# Design review: a minibinder against a Xanthomonadales DUF2185 protein

The target is a DUF2185 domain-containing protein from a Xanthomonadales bacterium, and the sequence shown may be just one domain of it.

Target sequence: MSSKPFRLQPEQLRPIVVGYGGGIATDRIMKDGARIGYCYREHPDSAVDSGWRFFAGDESQAYVDDPTHLAYYDLNTIANYDPDIVTVIESGVGEAFERDASGQWVAIKD

Starting design, a 78-residue minibinder: RRRRRRRIKVEIFEFEDEDEALRFLREIVKFYRAKARRDDDYKFVFRADDDDDDGKSVVVAAYEEDDAYYVRIIFLYR

A model of the two together, with the target as the first chain:
Amino acid sequence: MSSKPFRLQPEQLRPIVVGYGGGIATDRIMKDGARIGYCYREHPDSAVDSGWRFFAGDESQAYVDDPTHLAYYDLNTIANYDPDIVTVIESGVGEAFERDASGQWVAIKD
Amino acid sequence: RRRRRRRIKVEIFEFEDEDEALRFLREIVKFYRAKARRDDDYKFVFRADDDDDDGKSVVVAAYEEDDAYYVRIIFLYR
């Protein structure tokens, strides 16, 4: 392995949240292996976009302001990396969540 | 209030032909006056300055999946 690859190969993905479209996740999650710690759902502008945006929670402002650290993934792909998003995936547009000390999602105002 | 949301838009265009996708990618890159190319396949990053748009950054990438070719554009607004 010559670079920092994704932790899961496409063949390893299981159906967890199928049919929900895709969302945005940072490389902190999808390449560095960090747990998702913050997320929100915004109004989608296209049919493929669920509106979900996922962050590890430890990203600096400068990290997030650089779009090369962001990529689009099917929500099922993101769920394979952190299955606990199933508990928030049905939430409405505009909702935001942080993971508390026990690892459970808590609705927040941001 | 520890965080500030970013508004993020994503658009994906599908092509049957790799050359068609790459031509589209080139036009997007030209339109936004992209200044950098990353080592990811055809991934370009640029920021529209304050005079051009709503202060957004754009990343565009071409990729291949399941015998089809795609160009993905992610718009990140401050």

The site mixes acidic residues with aromatic and aliphatic patches. The binder's arginine-rich N-terminal loop runs past target Y38 and Y40 and forms salt bridges with target D65, E98 and D110. Its first strand hydrogen-bonds through the backbone to target E42, S46 and R53, and sets I8, V10 and I12 against a surface that includes target I24, V48 and Y72. Binder strands 3 to 5 cover the target's stretch from D65 to Y72.

All structures and outcomes here are computed, and none of these binders has been made or measured. Each design is built from, and compared with, the best one so far, called the reference. At first this is the starting design.

## 1. A61R

The modelled interface with the target after A61R is plausibly far less stable. Binder A61, on strand 4, has no consistent contact with the target, yet with arginine there the binder can no longer be placed reliably. A long, charged side chain may disturb the sheet where a methyl group fits, but the contacts do not explain the result. A61 stays.

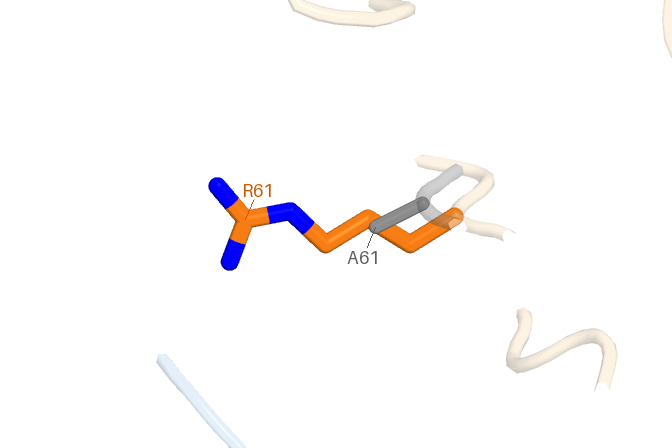
A61R, with the old side chain in gray and the new one in orange; target residues, blue in close-ups, are too distant to be drawn here. These views use one predicted model apiece and draw its polar contacts as dashes; the description keeps to bonds found in a majority of the models.

## 2. S57V

What S57V produces is weaker predicted binding. On binder strand 4, valine rests against target P67 just as serine does, but binder K43 loses its hydrogen bond to the backbone of target T68. The branched side chain may shift how the sheet sits on this part of the target, without finding a new partner in return. The mutation is dropped.

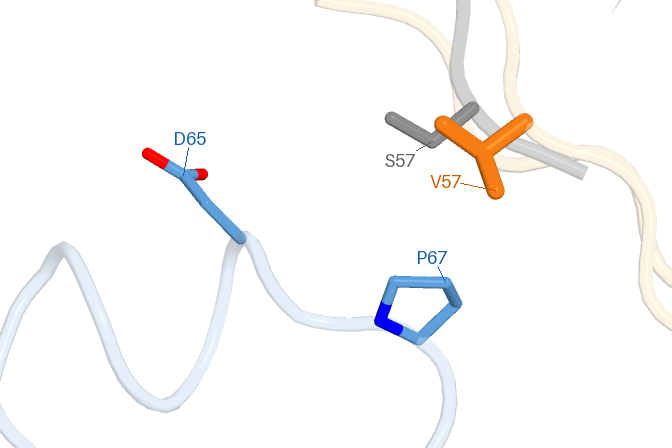
S57V beside target D65 and P67.

## 3. I74V

Should the binder carry I74V, its affinity is expected to fall sharply. Binder I74, on strand 5, lies against target I24 and A71, while the valine variant has no well-defined bound arrangement. Valine is only one carbon smaller, which suggests that this hydrophobic patch needs the full reach of isoleucine. I74 stays.

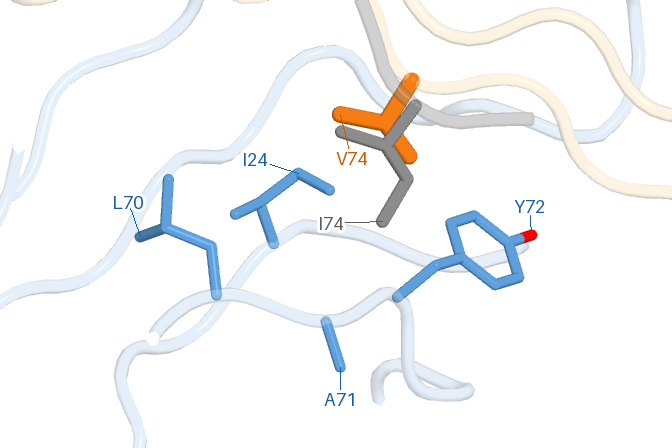
I74V among target I24, L70, A71 and Y72.

## 4. R5L+R6I+K9H

R5L+R6I+K9H pushes predicted binding steeply downward. In the reference, binder R5 lies against target Y40, pairs with D110 and hydrogen-bonds to the G94 backbone. Its loop neighbor R6 pairs with target D65, and binder K9, on strand 1, pairs with target D45.

The variant yields no dependable complex. Losing positive charge opposite these aspartates is a likely cause, although the three mutations cannot be weighed separately. None is kept.

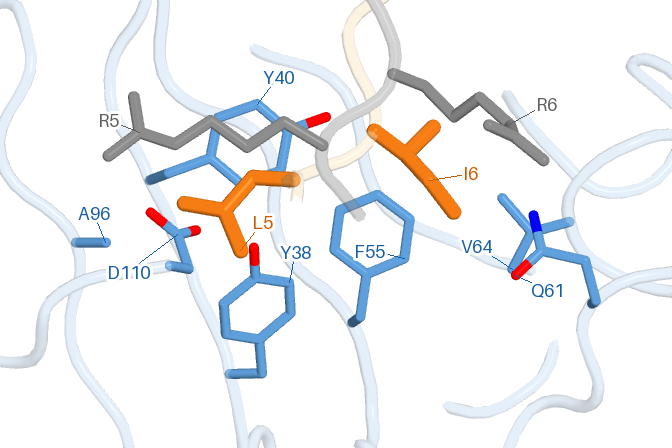
R6I and R5L laid onto the reference pose, with target residues including Y38, Y40, F55 and D110.

## 5. R7N

The call on R7N, for predicted binding, is strongly unfavorable. Binder R7 begins strand 1 and only grazes target E42, yet the asparagine variant finds no convincing position on the target. So faint a contact does not account for so large a loss, though arginine may add a longer-range attraction to the acidic surface. R7 stays.

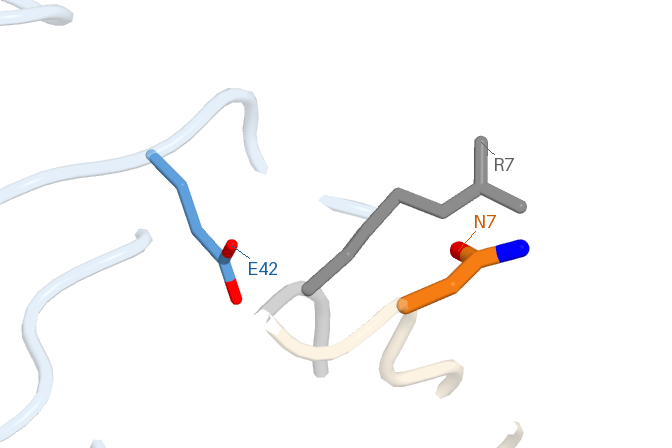
R7N next to target E42.

## 6. S57H

Computed binding after S57H deteriorates severely. Binder S57 sits against target P67, and with histidine in its place the binder's whole placement becomes uncertain. Taken with S57V, this suggests that a ring or branch close to the backbone fits poorly beside the proline. The reference is unchanged.

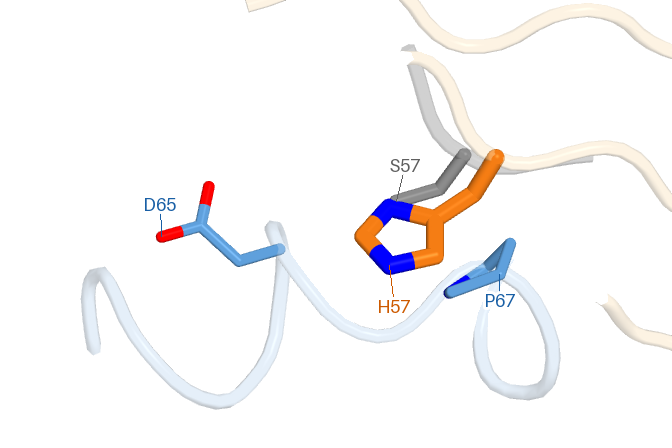
S57H beside target D65 and P67.

## 7. R38Y

The modelled interface after R38Y is plausibly about as stable as before. Neither arginine nor tyrosine at this position on binder strand 2 keeps in contact with the target. Elsewhere, binder R78 gains a salt bridge to target D65, while binder V10 and I74 lose their packing against target D49 and I24, respectively. These shifts may roughly cancel, and the mutation is not carried forward.

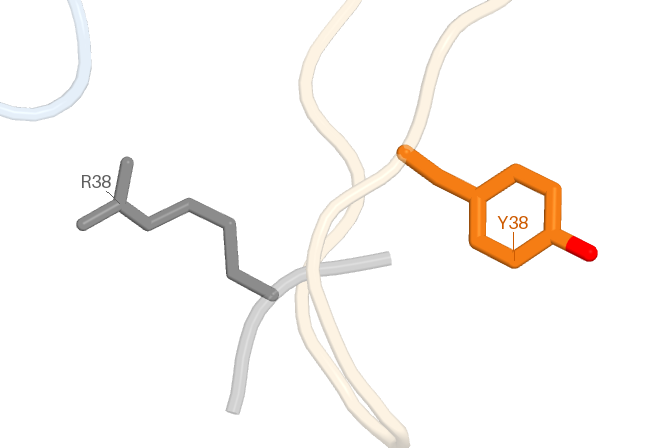
R38Y, with the reference binder laid onto the new pose and no target residue near enough to be drawn.

## 8. S57I+V58M+R72T

What S57I+V58M+R72T produces is weaker predicted binding. On binder strand 4, I57 still meets target P67, but M58 loses the light touch that V58 has with it. On strand 5, binder R72 lies against target Y72, whereas the shorter threonine makes no lasting contact. Both the branching at 57 and the lost packing at 72 could contribute, and this design does not separate them. All three mutations are dropped.

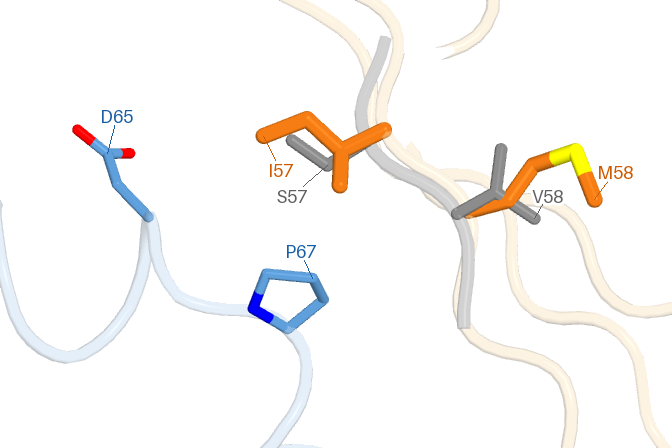
S57I and V58M near target D65 and P67.

## 9. R7Y

Should the binder carry R7Y, its affinity is predicted to fall. Tyrosine makes fuller contact with target E42 than arginine does and adds a hydrogen bond to target D45, but binder K43 loses its bond to the target T68 backbone. The new contacts apparently do not make up for that bond, or for the positive charge removed beside acidic residues. R7 again stays.

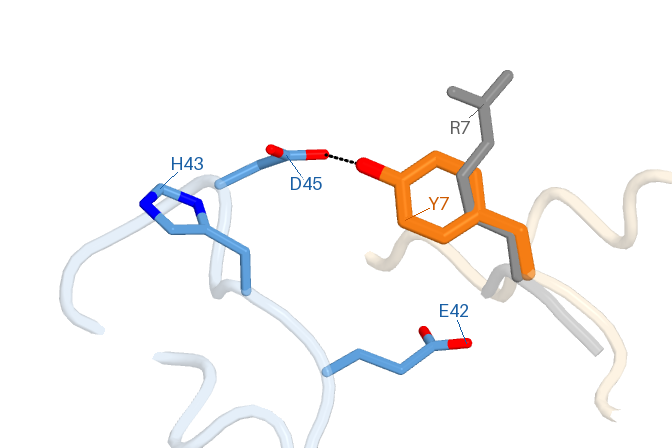
R7Y with target E42, H43 and D45.

## 10. R5I

R5I pushes computed binding far downward. Binder R5 offers a long stem to target Y40 and a charged tip to target D110 and the G94 backbone. Isoleucine can supply only nonpolar contact, and no reliable complex emerges. This suggests that the polar end of arginine matters here, and the reference keeps it.

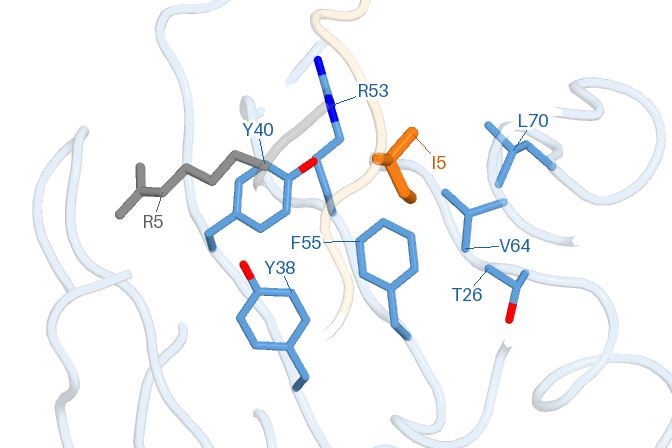
R5I laid onto the reference pose, with target residues including Y38, Y40, R53 and F55.

## 11. R38A

For R38A, the call on predicted binding is strongly unfavorable. Binder R38 has no persistent target contact, so the contacts do not explain why the alanine variant cannot be placed with confidence. Since tyrosine is tolerated, a large side chain may help support strand 2, where alanine would cover its neighbors less and favor the strand shape less. R38 stays.

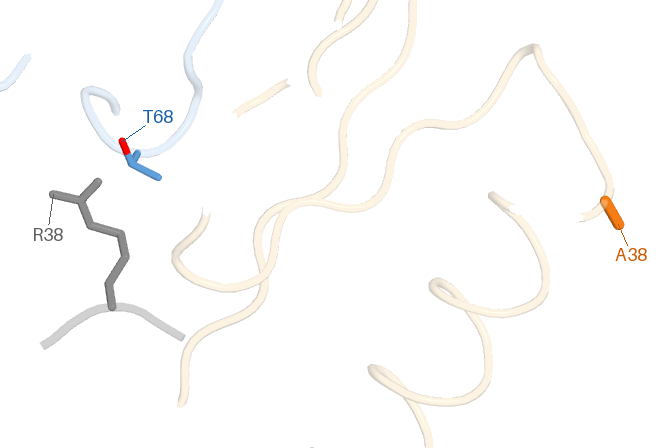
R38A laid onto the reference pose, near target T68.

## 12. R6I+V10Y+R38S

Predicted binding after R6I+V10Y+R38S deteriorates greatly. In the reference, binder R6 pairs with target D65, and binder V10 fits against target D49 and Y72 while its backbone bonds to S46. The variant has no settled binding mode. Isoleucine cannot form the salt bridge, tyrosine may crowd the space valine fills, and serine shortens position 38 much as alanine does. Any of these could be responsible, and none is kept.

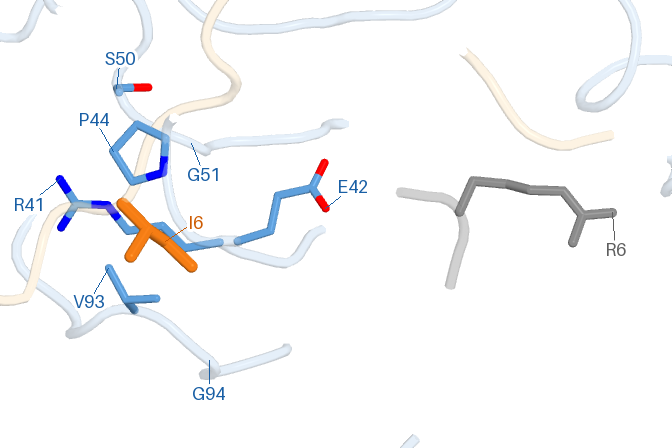
R6I laid onto the reference pose, with target residues including R41, E42, P44 and G94.

## 13. R2K+V45T+L76G

The computed interface after R2K+V45T+L76G is plausibly much less stable. Binder R2 pairs with target E98, binder V45 on strand 3 touches target T68, and binder L76 on strand 5 nestles against target D65, P67 and L70. The variant gives no trustworthy placement.

Lysine keeps the charge and threonine roughly keeps the shape, while glycine removes the side chain and loosens the strand. L76G is thus the chemical suspect, but it is not isolated. The reference stands.

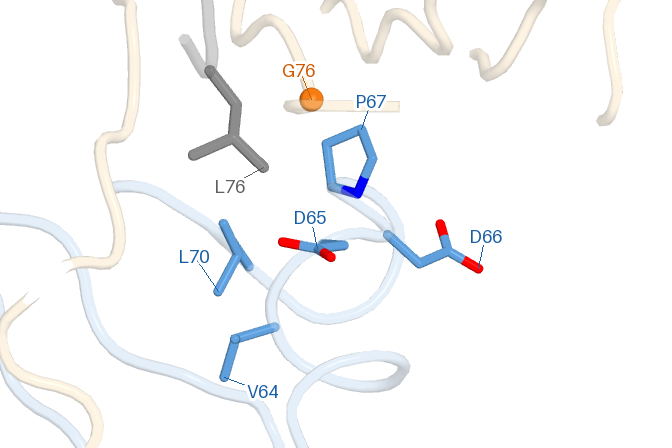
L76G with target V64, D65, D66, P67 and L70.

## 14. R6N+I12T+L76E

What R6N+I12T+L76E produces is far weaker predicted binding. Asparagine gives up the charge that binder R6 presents to target D65. Threonine is smaller and more polar than binder I12, which covers target V48 and Y72. Glutamate at 76 puts an acid where leucine meets target D65, P67 and L70.

No clear complex results. Lost hydrophobic contact and charge repulsion are both plausible causes, in unknown proportions, and the set is discarded.

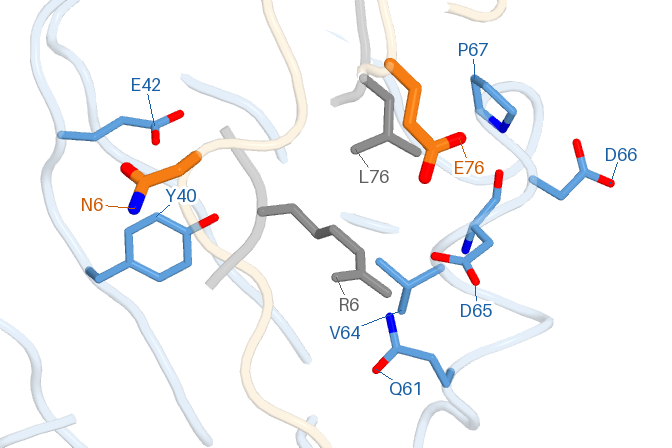
L76E and R6N with target residues including Y40, D65, D66 and P67.

## 15. R5S

Should the binder carry R5S, its affinity is expected to drop steeply. Serine is uncharged and too short to reproduce the contacts of binder R5 with target Y40, G94 and D110, and the bound position becomes uncertain. With both a hydrophobic and a small polar replacement faring badly, the position appears to need length and positive charge. R5 stays.

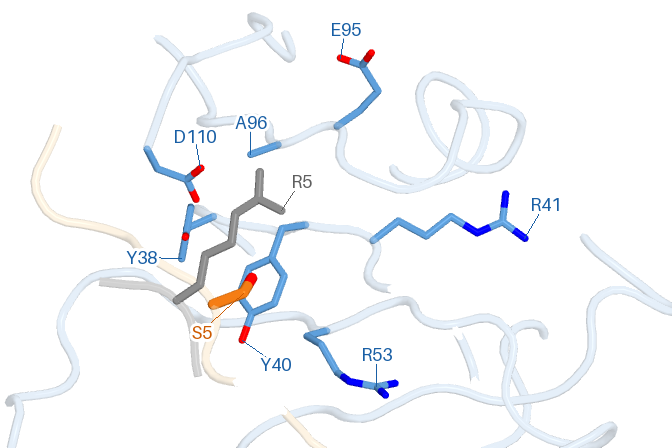
R5S laid onto the reference pose, with target residues including Y38, Y40, E95 and D110.

## 16. R72E

R72E pushes predicted binding strongly upward. Binder R72 only rests against target Y72. Glutamate keeps that packing, hydrogen-bonds to the backbone of the same tyrosine and forms a salt bridge with target K4. On binder helix 1, E18 and L22 now contact target M1, with E18 also bonding to its backbone.

A reasonable inference is that the charge reversal attracts a lysine that arginine would repel, drawing the target's N-terminal segment onto the binder. The uncharged threonine of design 8 offers no such pairing. R72E is carried forward, and this design becomes the reference.

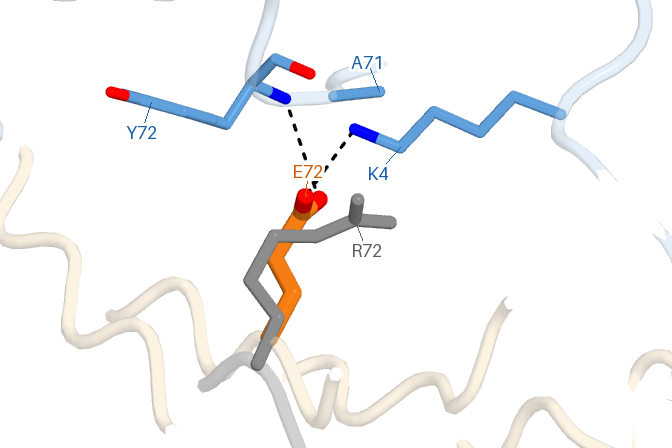
R72E with target K4, A71 and Y72.

## 17. R1S+R4L+S57R

Against the new reference, the call on R1S+R4L+S57R is favorable for predicted binding. Neither R1 nor R4 in the binder's loop holds a stable target contact. Binder S1 now makes backbone hydrogen bonds with target Y38 and E98, and binder L4 settles among target Y38, F55, G57, E59 and V64, a partly aromatic patch well suited to leucine. Binder R57 keeps the contact with target P67, perhaps because its flexible, unbranched stem fits where valine, isoleucine and histidine are awkward.

Nearby, binder R2 gains packing against target D110, and binder R3 recovers a bond to the target G57 backbone that the starting design also has. Binder R5 loses its bond to target G94 and its packing against D110, but keeps the salt bridge. The new contacts point toward the loop mutations, though no single mutation can be credited. All three are kept.

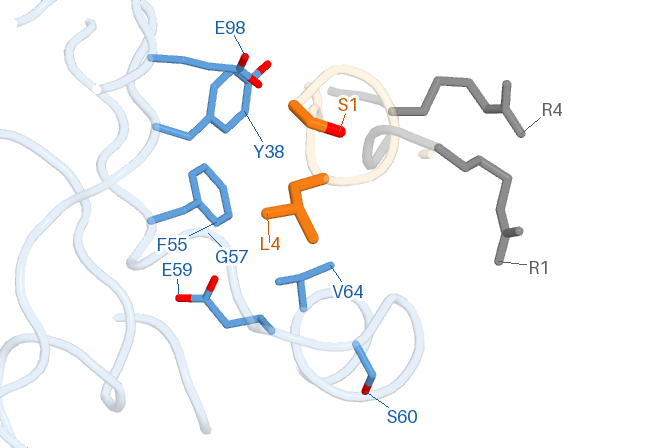
R4L and R1S, with the reference binder laid onto the new pose, among target residues including Y38, F55, V64 and E98.

## The best design

Design 17, which is R1S+R4L+S57R+R72E relative to the start, is the best overall. It is predicted to bind far better than the starting design, and its interface is modelled with confidence.

Final sequence: SRRLRRRIKVEIFEFEDEDEALRFLREIVKFYRAKARRDDDYKFVFRADDDDDDGKRVVVAAYEEDDAYYVEIIFLYR

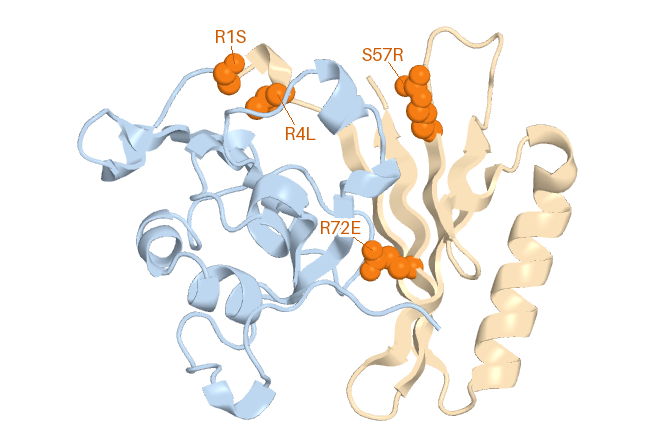
The whole final complex, with the target in pale blue, the binder in pale orange and the side chains that differ from the start as orange spheres.

## What this target wants from a binder

The predictions favor charge matched to each part of the site. Binder R5, R6 and K9 pair with target D110, D65 and D45, and single mutations support arginine at both 5 and 7. Binder position 72 instead favors glutamate, which reaches target K4. In the best design, the target's N-terminal segment also lies against binder E18, L22, Y42, Y69 and A62 to E65, a surface that looks worth preserving.

They also favor closely fitted hydrophobic side chains on the binder's sheet: I8, V10, I12, I74 and L76, facing target I24, V48, P67, L70, A71 and Y72. Only I74 is tested alone, so the case for the others rests on contacts or combined mutations. Binder S1, L4 and R57 are favored as a set, with leucine filling the patch around target Y38 and F55.

The predictions argue against removing the binder's paired positive charges, shrinking its packed side chains or making them polar, and placing a ring or an early branch at position 57. They also disfavor arginine at binder position 61 and a small residue at 38, even though neither position holds a lasting contact with the target.